The target is a nuclear transport factor 2 family protein from Actinomycetota.

Target sequence: MTTHTAFDLARFTRATEERDARALLEAYAEDAEVRIVDRNNPPRTPQVLKGREAIRPWLEDTYSRDMTHHVVDPVVGGDRVALTTLCRYPDGTNVHCACTAELSDGLITRQTVVQVWDE

Starting nanobody, numbered sequentially along the chain: QVQLQESGGGLVQAGGSLRLSCATSTHLLDLYNFAWFRQAPGKEREFVAVLRGSNGKTDYANSVKNRFTISRDNAKNTVYLQMNSLKPEDTAVYYCAAAFGFSPKLLRKNVSNWGQGTQVTVSS

Every structure here is modelled, and every binding outcome is a prediction drawn from those models rather than a measurement.

## Trial 1: R52→L/K57→R

For R52→L/K57→R, the predicted consequence for complex formation is a gain over the starting design. In CDR2, L52 gives up the arginine's hydrogen bond to target N40 but still rests against it. R57 now bonds to N40, whereas the lysine only grazed target P42. The pair may work by sharing out packing and hydrogen bonding. Both mutations carry forward into the reference, the best design so far.

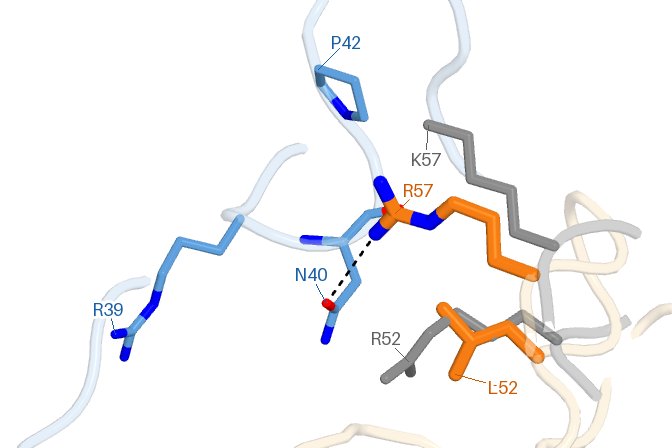
R52→L/K57→R near target R39, N40 and P42, with old side chains gray, new ones orange and target residues blue. Each close-up shows one of several predicted models, with close polar atoms joined by dashes; the description keeps to bonds found in a majority of the models.

## Trial 2: A99→L/L106→I/S112→R

A99→L/L106→I/S112→R is flagged for a predicted affinity loss. In CDR3, position 99 still skims target D61, I106 keeps the packing against target Y89 and W117, and R112 makes fuller contact with target S64. These contacts don't explain the decline.

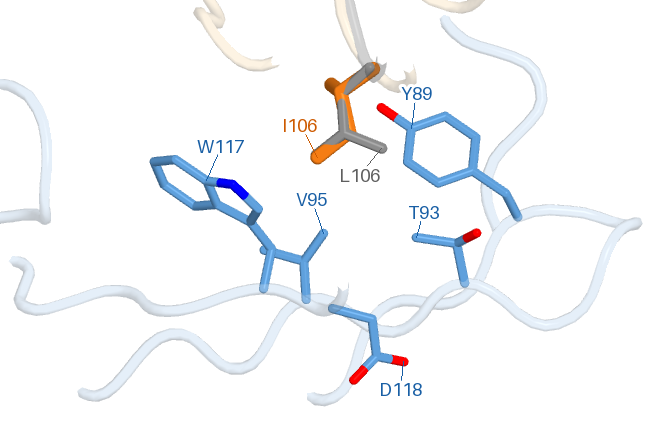
L106→I beside target Y89 and W117.

## Trial 3: Y32→A

With Y32→A, modelled binding deteriorates sharply versus the reference. The CDR1 tyrosine only brushes target P57, and the alanine only brushes target Q47, but binder R57 loses its bond to target N40. I suspect the aromatic ring helps support the binding loops.

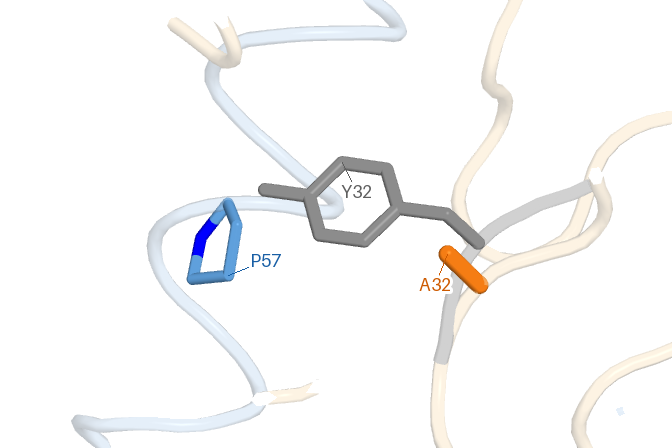
Y32→A beside target P57.

## Trial 4: L52→A/F102→I/L106→I

The computed effect of L52→A/F102→I/L106→I on complex formation is a loss. A52 no longer reaches target N40, and the hydrogen bonds to N40 from binder R57 and the backbone at 102 disappear. Both isoleucines lie against target W117. Losing so much around N40 is a plausible cause, though no mutation is isolated.

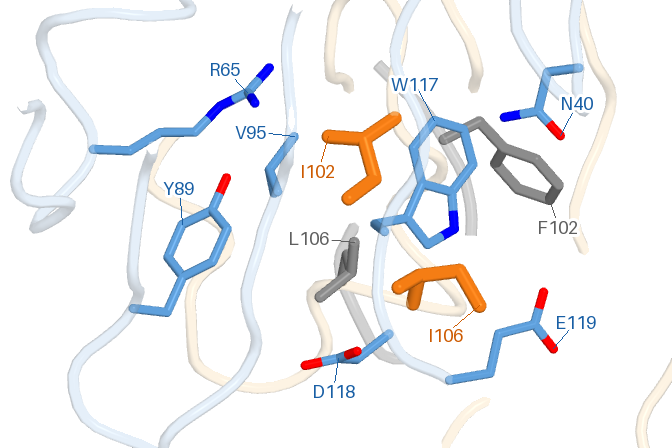
F102→I/L106→I with target N40, Y89 and W117.

## Trial 5: S54→G/F100→R/G101→V

S54→G/F100→R/G101→V draws a flag for a large predicted affinity loss, and the model cannot place the variant reliably. In the reference, binder S54 bonds to target N41, while F100 lies against target P57, W58 and D61. Arginine probably suits that partly nonpolar patch poorly, and adding one glycine while removing another may also disturb the loops.

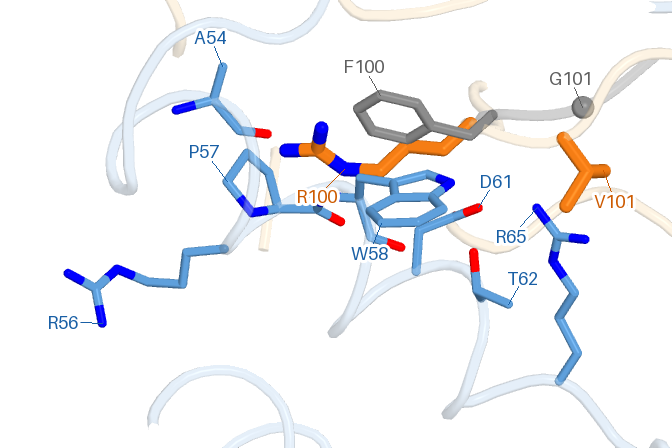
F100→R/G101→V laid onto the reference pose, near target P57, W58, D61 and R65.

## Trial 6: L107→K

With L107→K, predicted binding falls far below the reference. Neither side chain holds a steady contact with the target. Elsewhere a few contacts form, but binder R57 and F102 lose their bonds to target N40, and L106 leaves target Y89. The effect looks indirect, perhaps through a change in how CDR3 sits.

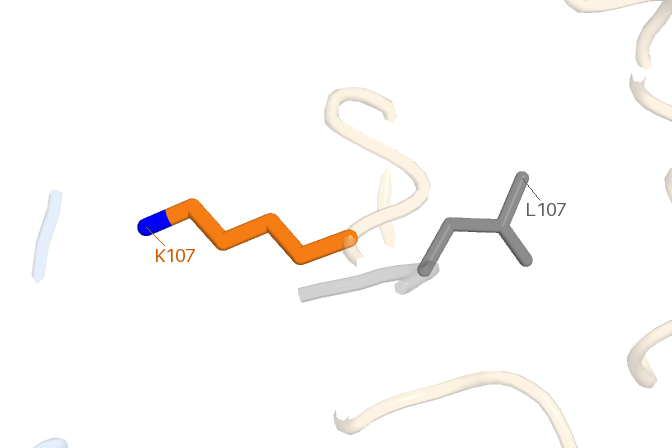
L107→K, with no target residue close enough to draw.

## Trial 7: K105→R/L107→K

For K105→R/L107→K, the expected consequence for complex formation is a large loss. R105 keeps the bond to the backbone of target E119 but not the packing, and K107 again has no partner. Binder L106 leaves target Y89 and W117, and R57 loses its bond to target N40. Arginine at 105 evidently doesn't rescue L107→K.

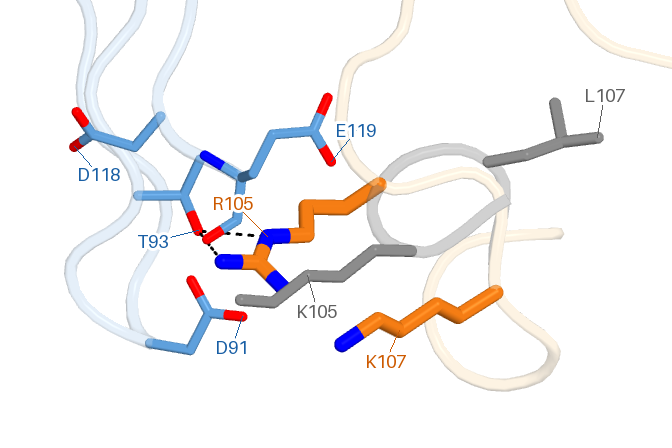
K105→R/L107→K near target D91, T93 and E119.

## Trial 8: S54→T/F100→L/L106→S

The flag on S54→T/F100→L/L106→S is a steep drop in predicted affinity. There is no trustworthy pose, so I can only reason from the old contacts. Leucine lacks the flat ring that F100 sets against target P57 and W58, and serine offers little to replace L106 on target Y89 and W117. Threonine could also disturb the bond to target N41.

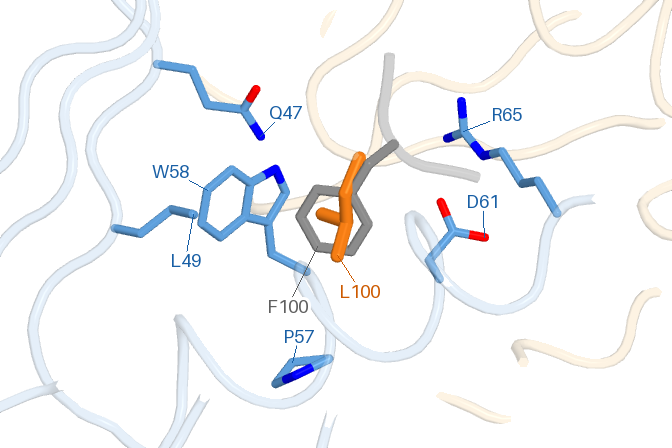
F100→L with target P57, W58 and D61.

## Trial 9: K109→A

With K109→A, computed binding weakens versus the reference. The CDR3 lysine lies along target Y89, forms a salt bridge with target D91 and hydrogen-bonds to target T93. Alanine scarcely reaches D91. The site appears to use both parts of lysine, its hydrocarbon stem and its charged tip.

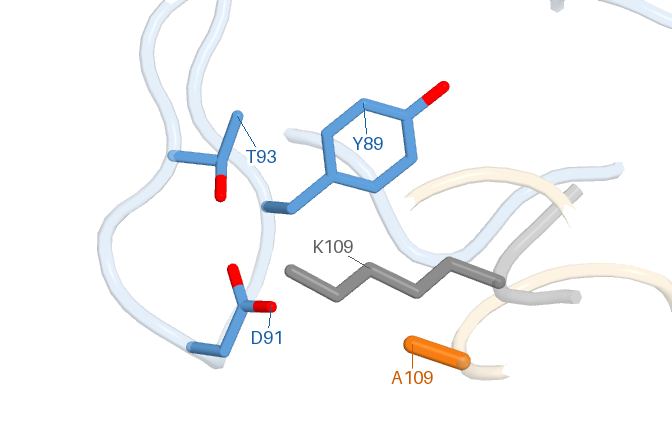
K109→A beside target Y89, D91 and T93.

## Trial 10: A99→G/F102→L

A99→G/F102→L makes essentially no difference to predicted complex formation. Position 99 still grazes target D61. Binder positions 102 and 57 lose their hydrogen bonds to target N40, while S112 gains one to target S64, which may partly compensate. The reference stays as it is.

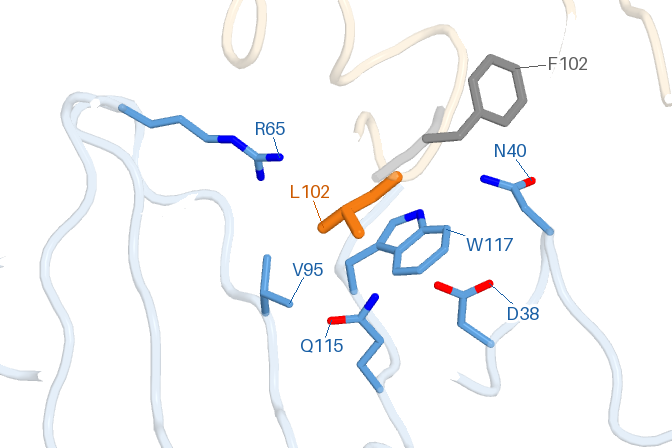
F102→L near target N40, R65 and W117.

## Trial 11: F34→M/L107→K

F34→M/L107→K is flagged for lower predicted affinity. Neither position steadily touches the target before or after. Binder L106 comes off target Y89 and W117, and N110 stops packing against target R65, although P104 picks up W117. The setback is smaller than with L107→K alone, so M34 in CDR1 may help indirectly.

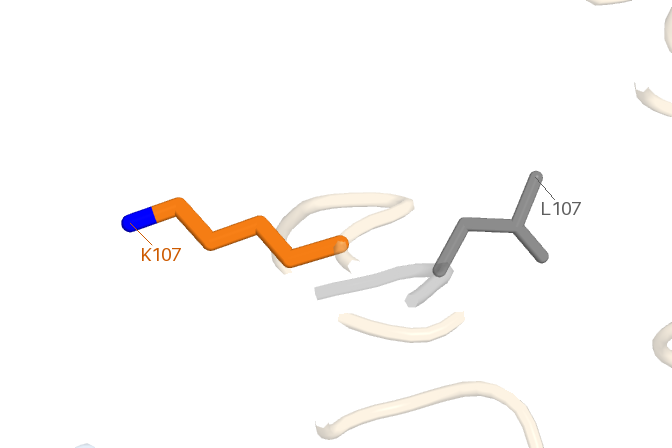
L107→K with the old binder laid onto the new pose and no target residue near enough to draw.

## Trial 12: N110→E

With N110→E, modelled binding deteriorates versus the reference. The asparagine leans on target R65 and hydrogen-bonds to target Y89. Glutamate adds a salt bridge and a backbone bond to R65, but the Y89 bond goes, as does the one from binder R57 to target N40. The new ion pair may not repay those losses and the cost of stripping water from a carboxylate.

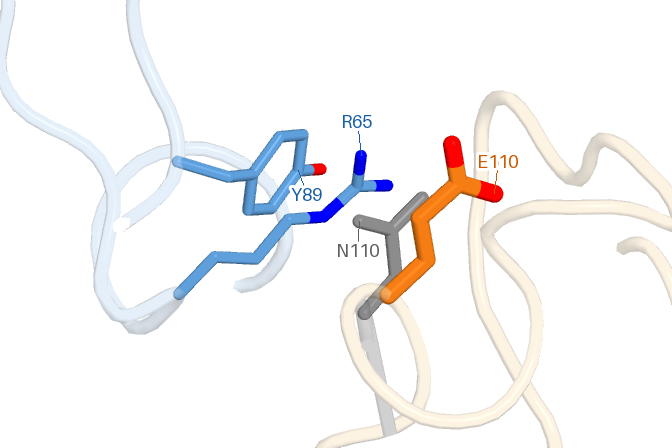
N110→E beside target R65 and Y89.

## Trial 13: S103→R

For S103→R, the predicted consequence for complex formation is a large loss. The small serine sits against target W117, whereas arginine puts a positive charge near target R65. Binder L106 also loses W117, and K109 loses target Y89 and T93. Repulsion and bulk probably displace this stretch of CDR3.

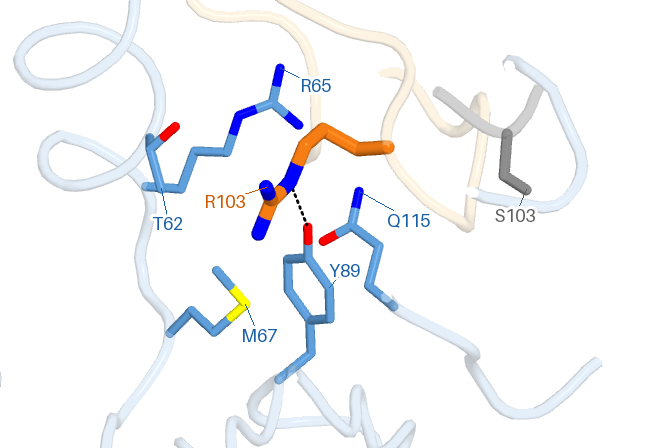
S103→R near target R65, Y89 and Q115, with the old binder laid onto the new pose.

## Trial 14: A99→G/L107→K/N110→M

A99→G/L107→K/N110→M is flagged for a predicted affinity gain. The new residues make only glancing contacts: G99 with target D61, K107 with target E119, and M110 with the asparagine's former partners, R65 and Y89. Binder L106 loses its packing and R57 a bond to target N40, but Y32 settles against target P57, and K109 against target D91 and T93.

K107 has so far appeared only in losing variants, so its effect seems to depend on its neighbours, perhaps because they let the loop reseat. All three mutations enter the reference.

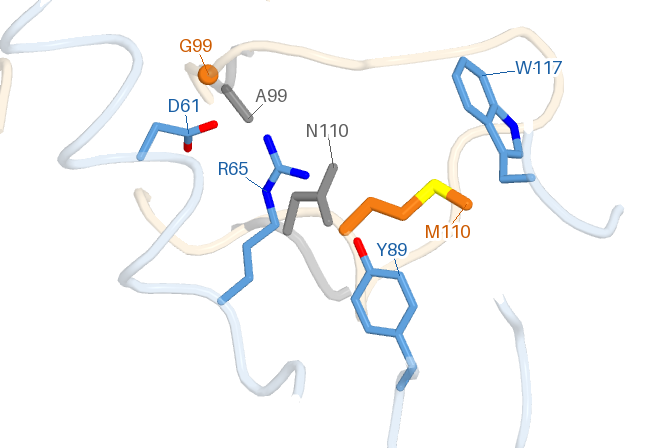
A99→G/N110→M near target D61, R65 and Y89.

## Trial 15: S54→D/A98→S/F102→R

With S54→D/A98→S/F102→R, expected binding deteriorates greatly versus the new reference, and no dependable pose emerges. Beforehand, S54 bonds to target N41, A98 skims target D61 and the F102 backbone bonds to target N40. Arginine at 102 might be repelled by target R65, but the mutations can't be separated.

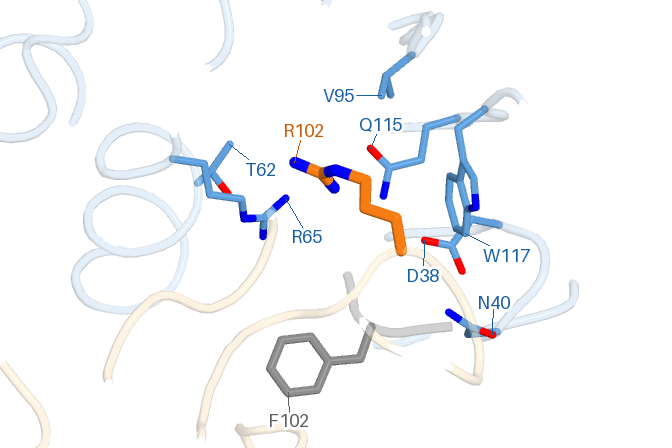
F102→R laid onto the reference pose, near target D38, N40, R65 and W117.

## Trial 16: S54→A/R57→H/G99→S

The computed effect of S54→A/R57→H/G99→S on complex formation is a heavy loss. Binder A54 still meets target Q47 but has no hydroxyl for target N41, and H57 drops the arginine's remaining bond to the backbone of target N40. S99 only brushes target D61 and R65, and binder Y32 leaves target P57. A thinner set of CDR2 bonds to this target loop may contribute, despite a new bond from binder N55 to target T45.

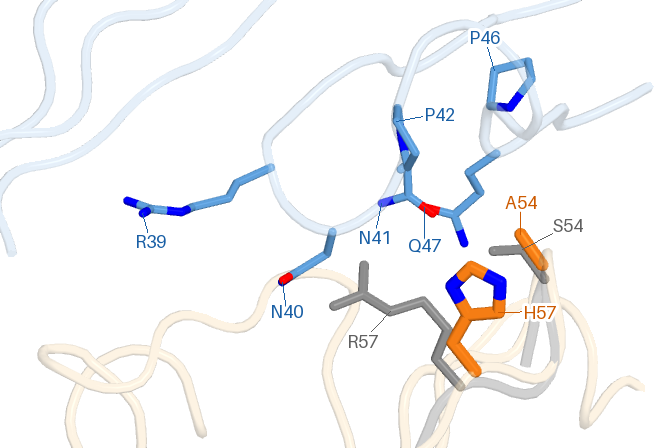
S54→A/R57→H beside target N40, N41 and Q47.

## Trial 17: F34→M/F102→L/L106→A

The flag on F34→M/F102→L/L106→A is a gain in predicted affinity. Positions 34 and 106 have no steady target contact before or after, and L102 only grazes target N40, where F102 made a backbone bond. Other contacts lapse too, including binder R57's bond to the N40 backbone, so the contacts don't explain the gain. Trimming L106 may be cheap because it has already left the interface. All three mutations join the reference.

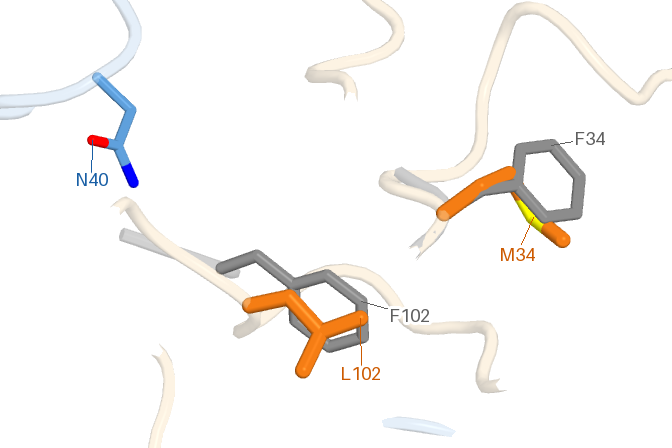
F34→M/F102→L with target N40.

## Trial 18: G101→D

With G101→D, predicted binding improves over the reference. The glycine only skims target D61 and R65. Aspartate lies against R65, forms a salt bridge with it and hydrogen-bonds to target Q115. These gains apparently outweigh the nearby negative charge of target D38 and the lost bond from binder S112 to target S64. The mutation is kept.

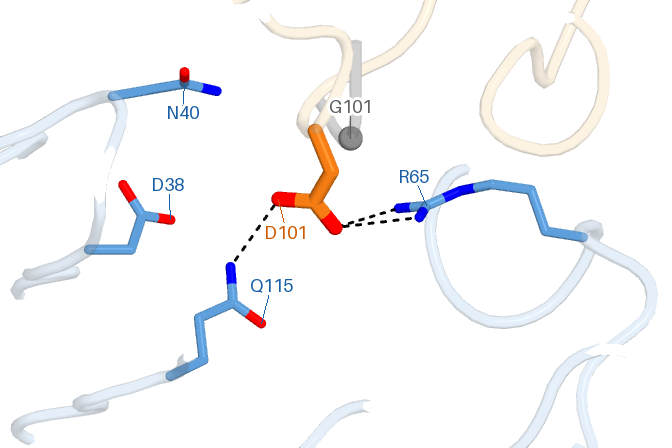
G101→D among target D38, N40, R65 and Q115.

## What this target wants

The best design comes from trial 18 and carries F34→M/R52→L/K57→R/A99→G/G101→D/F102→L/L106→A/L107→K/N110→M. It is predicted to bind far better than the start, with a confidently modelled interface.

Final sequence: QVQLQESGGGLVQAGGSLRLSCATSTHLLDLYNMAWFRQAPGKEREFVAVLLGSNGRTDYANSVKNRFTISRDNAKNTVYLQMNSLKPEDTAVYYCAAGFDLSPKAKRKMVSNWGQGTQVTVSS

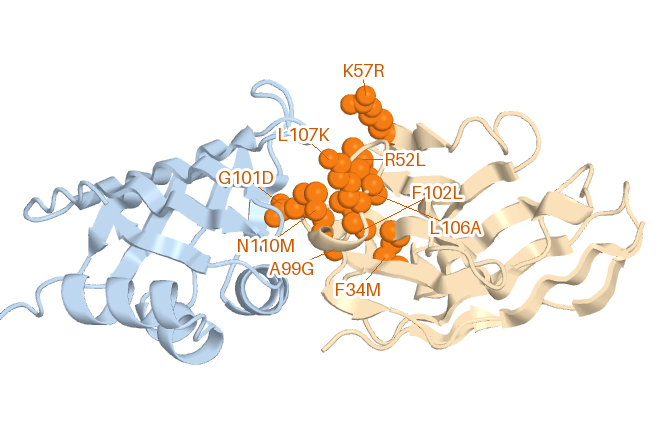
The whole final complex, with the target pale blue, the binder pale orange and side chains that differ from the start as orange spheres.

In CDR3, the predictions favor a lysine at 109 to span target Y89, D91 and T93, and an aspartate at 101 to meet target R65 and Q115. Single mutations support both. Placement matters, since a glutamate at 110 also pairs with R65 yet fares worse. An aromatic ring at 100 seems to suit target P57, W58 and D61, although F100 is only ever replaced alongside other mutations.

In CDR2, the favored arrangement has L52 against target N40, N55 bonding to that residue's backbone, and a small hydroxyl side chain, S54, bonding to target N41. Every variant lacking S54 does far worse, again always with other changes. In CDR1, H27 and L28 meet target E53, and L31 supplies nonpolar packing against target L49 and A54 and a backbone bond to target Q47, though none of the three is varied. Binder Y32 is worth keeping despite its modest contact.

The predictions argue against arginine at 103, close to target R65, and against cutting binder Y32 or K109 down to alanine. They also advise against taking a mutation out of its setting: L107→K is strongly disfavored alone, and belongs to an improvement only when it arrives with G99 and M110.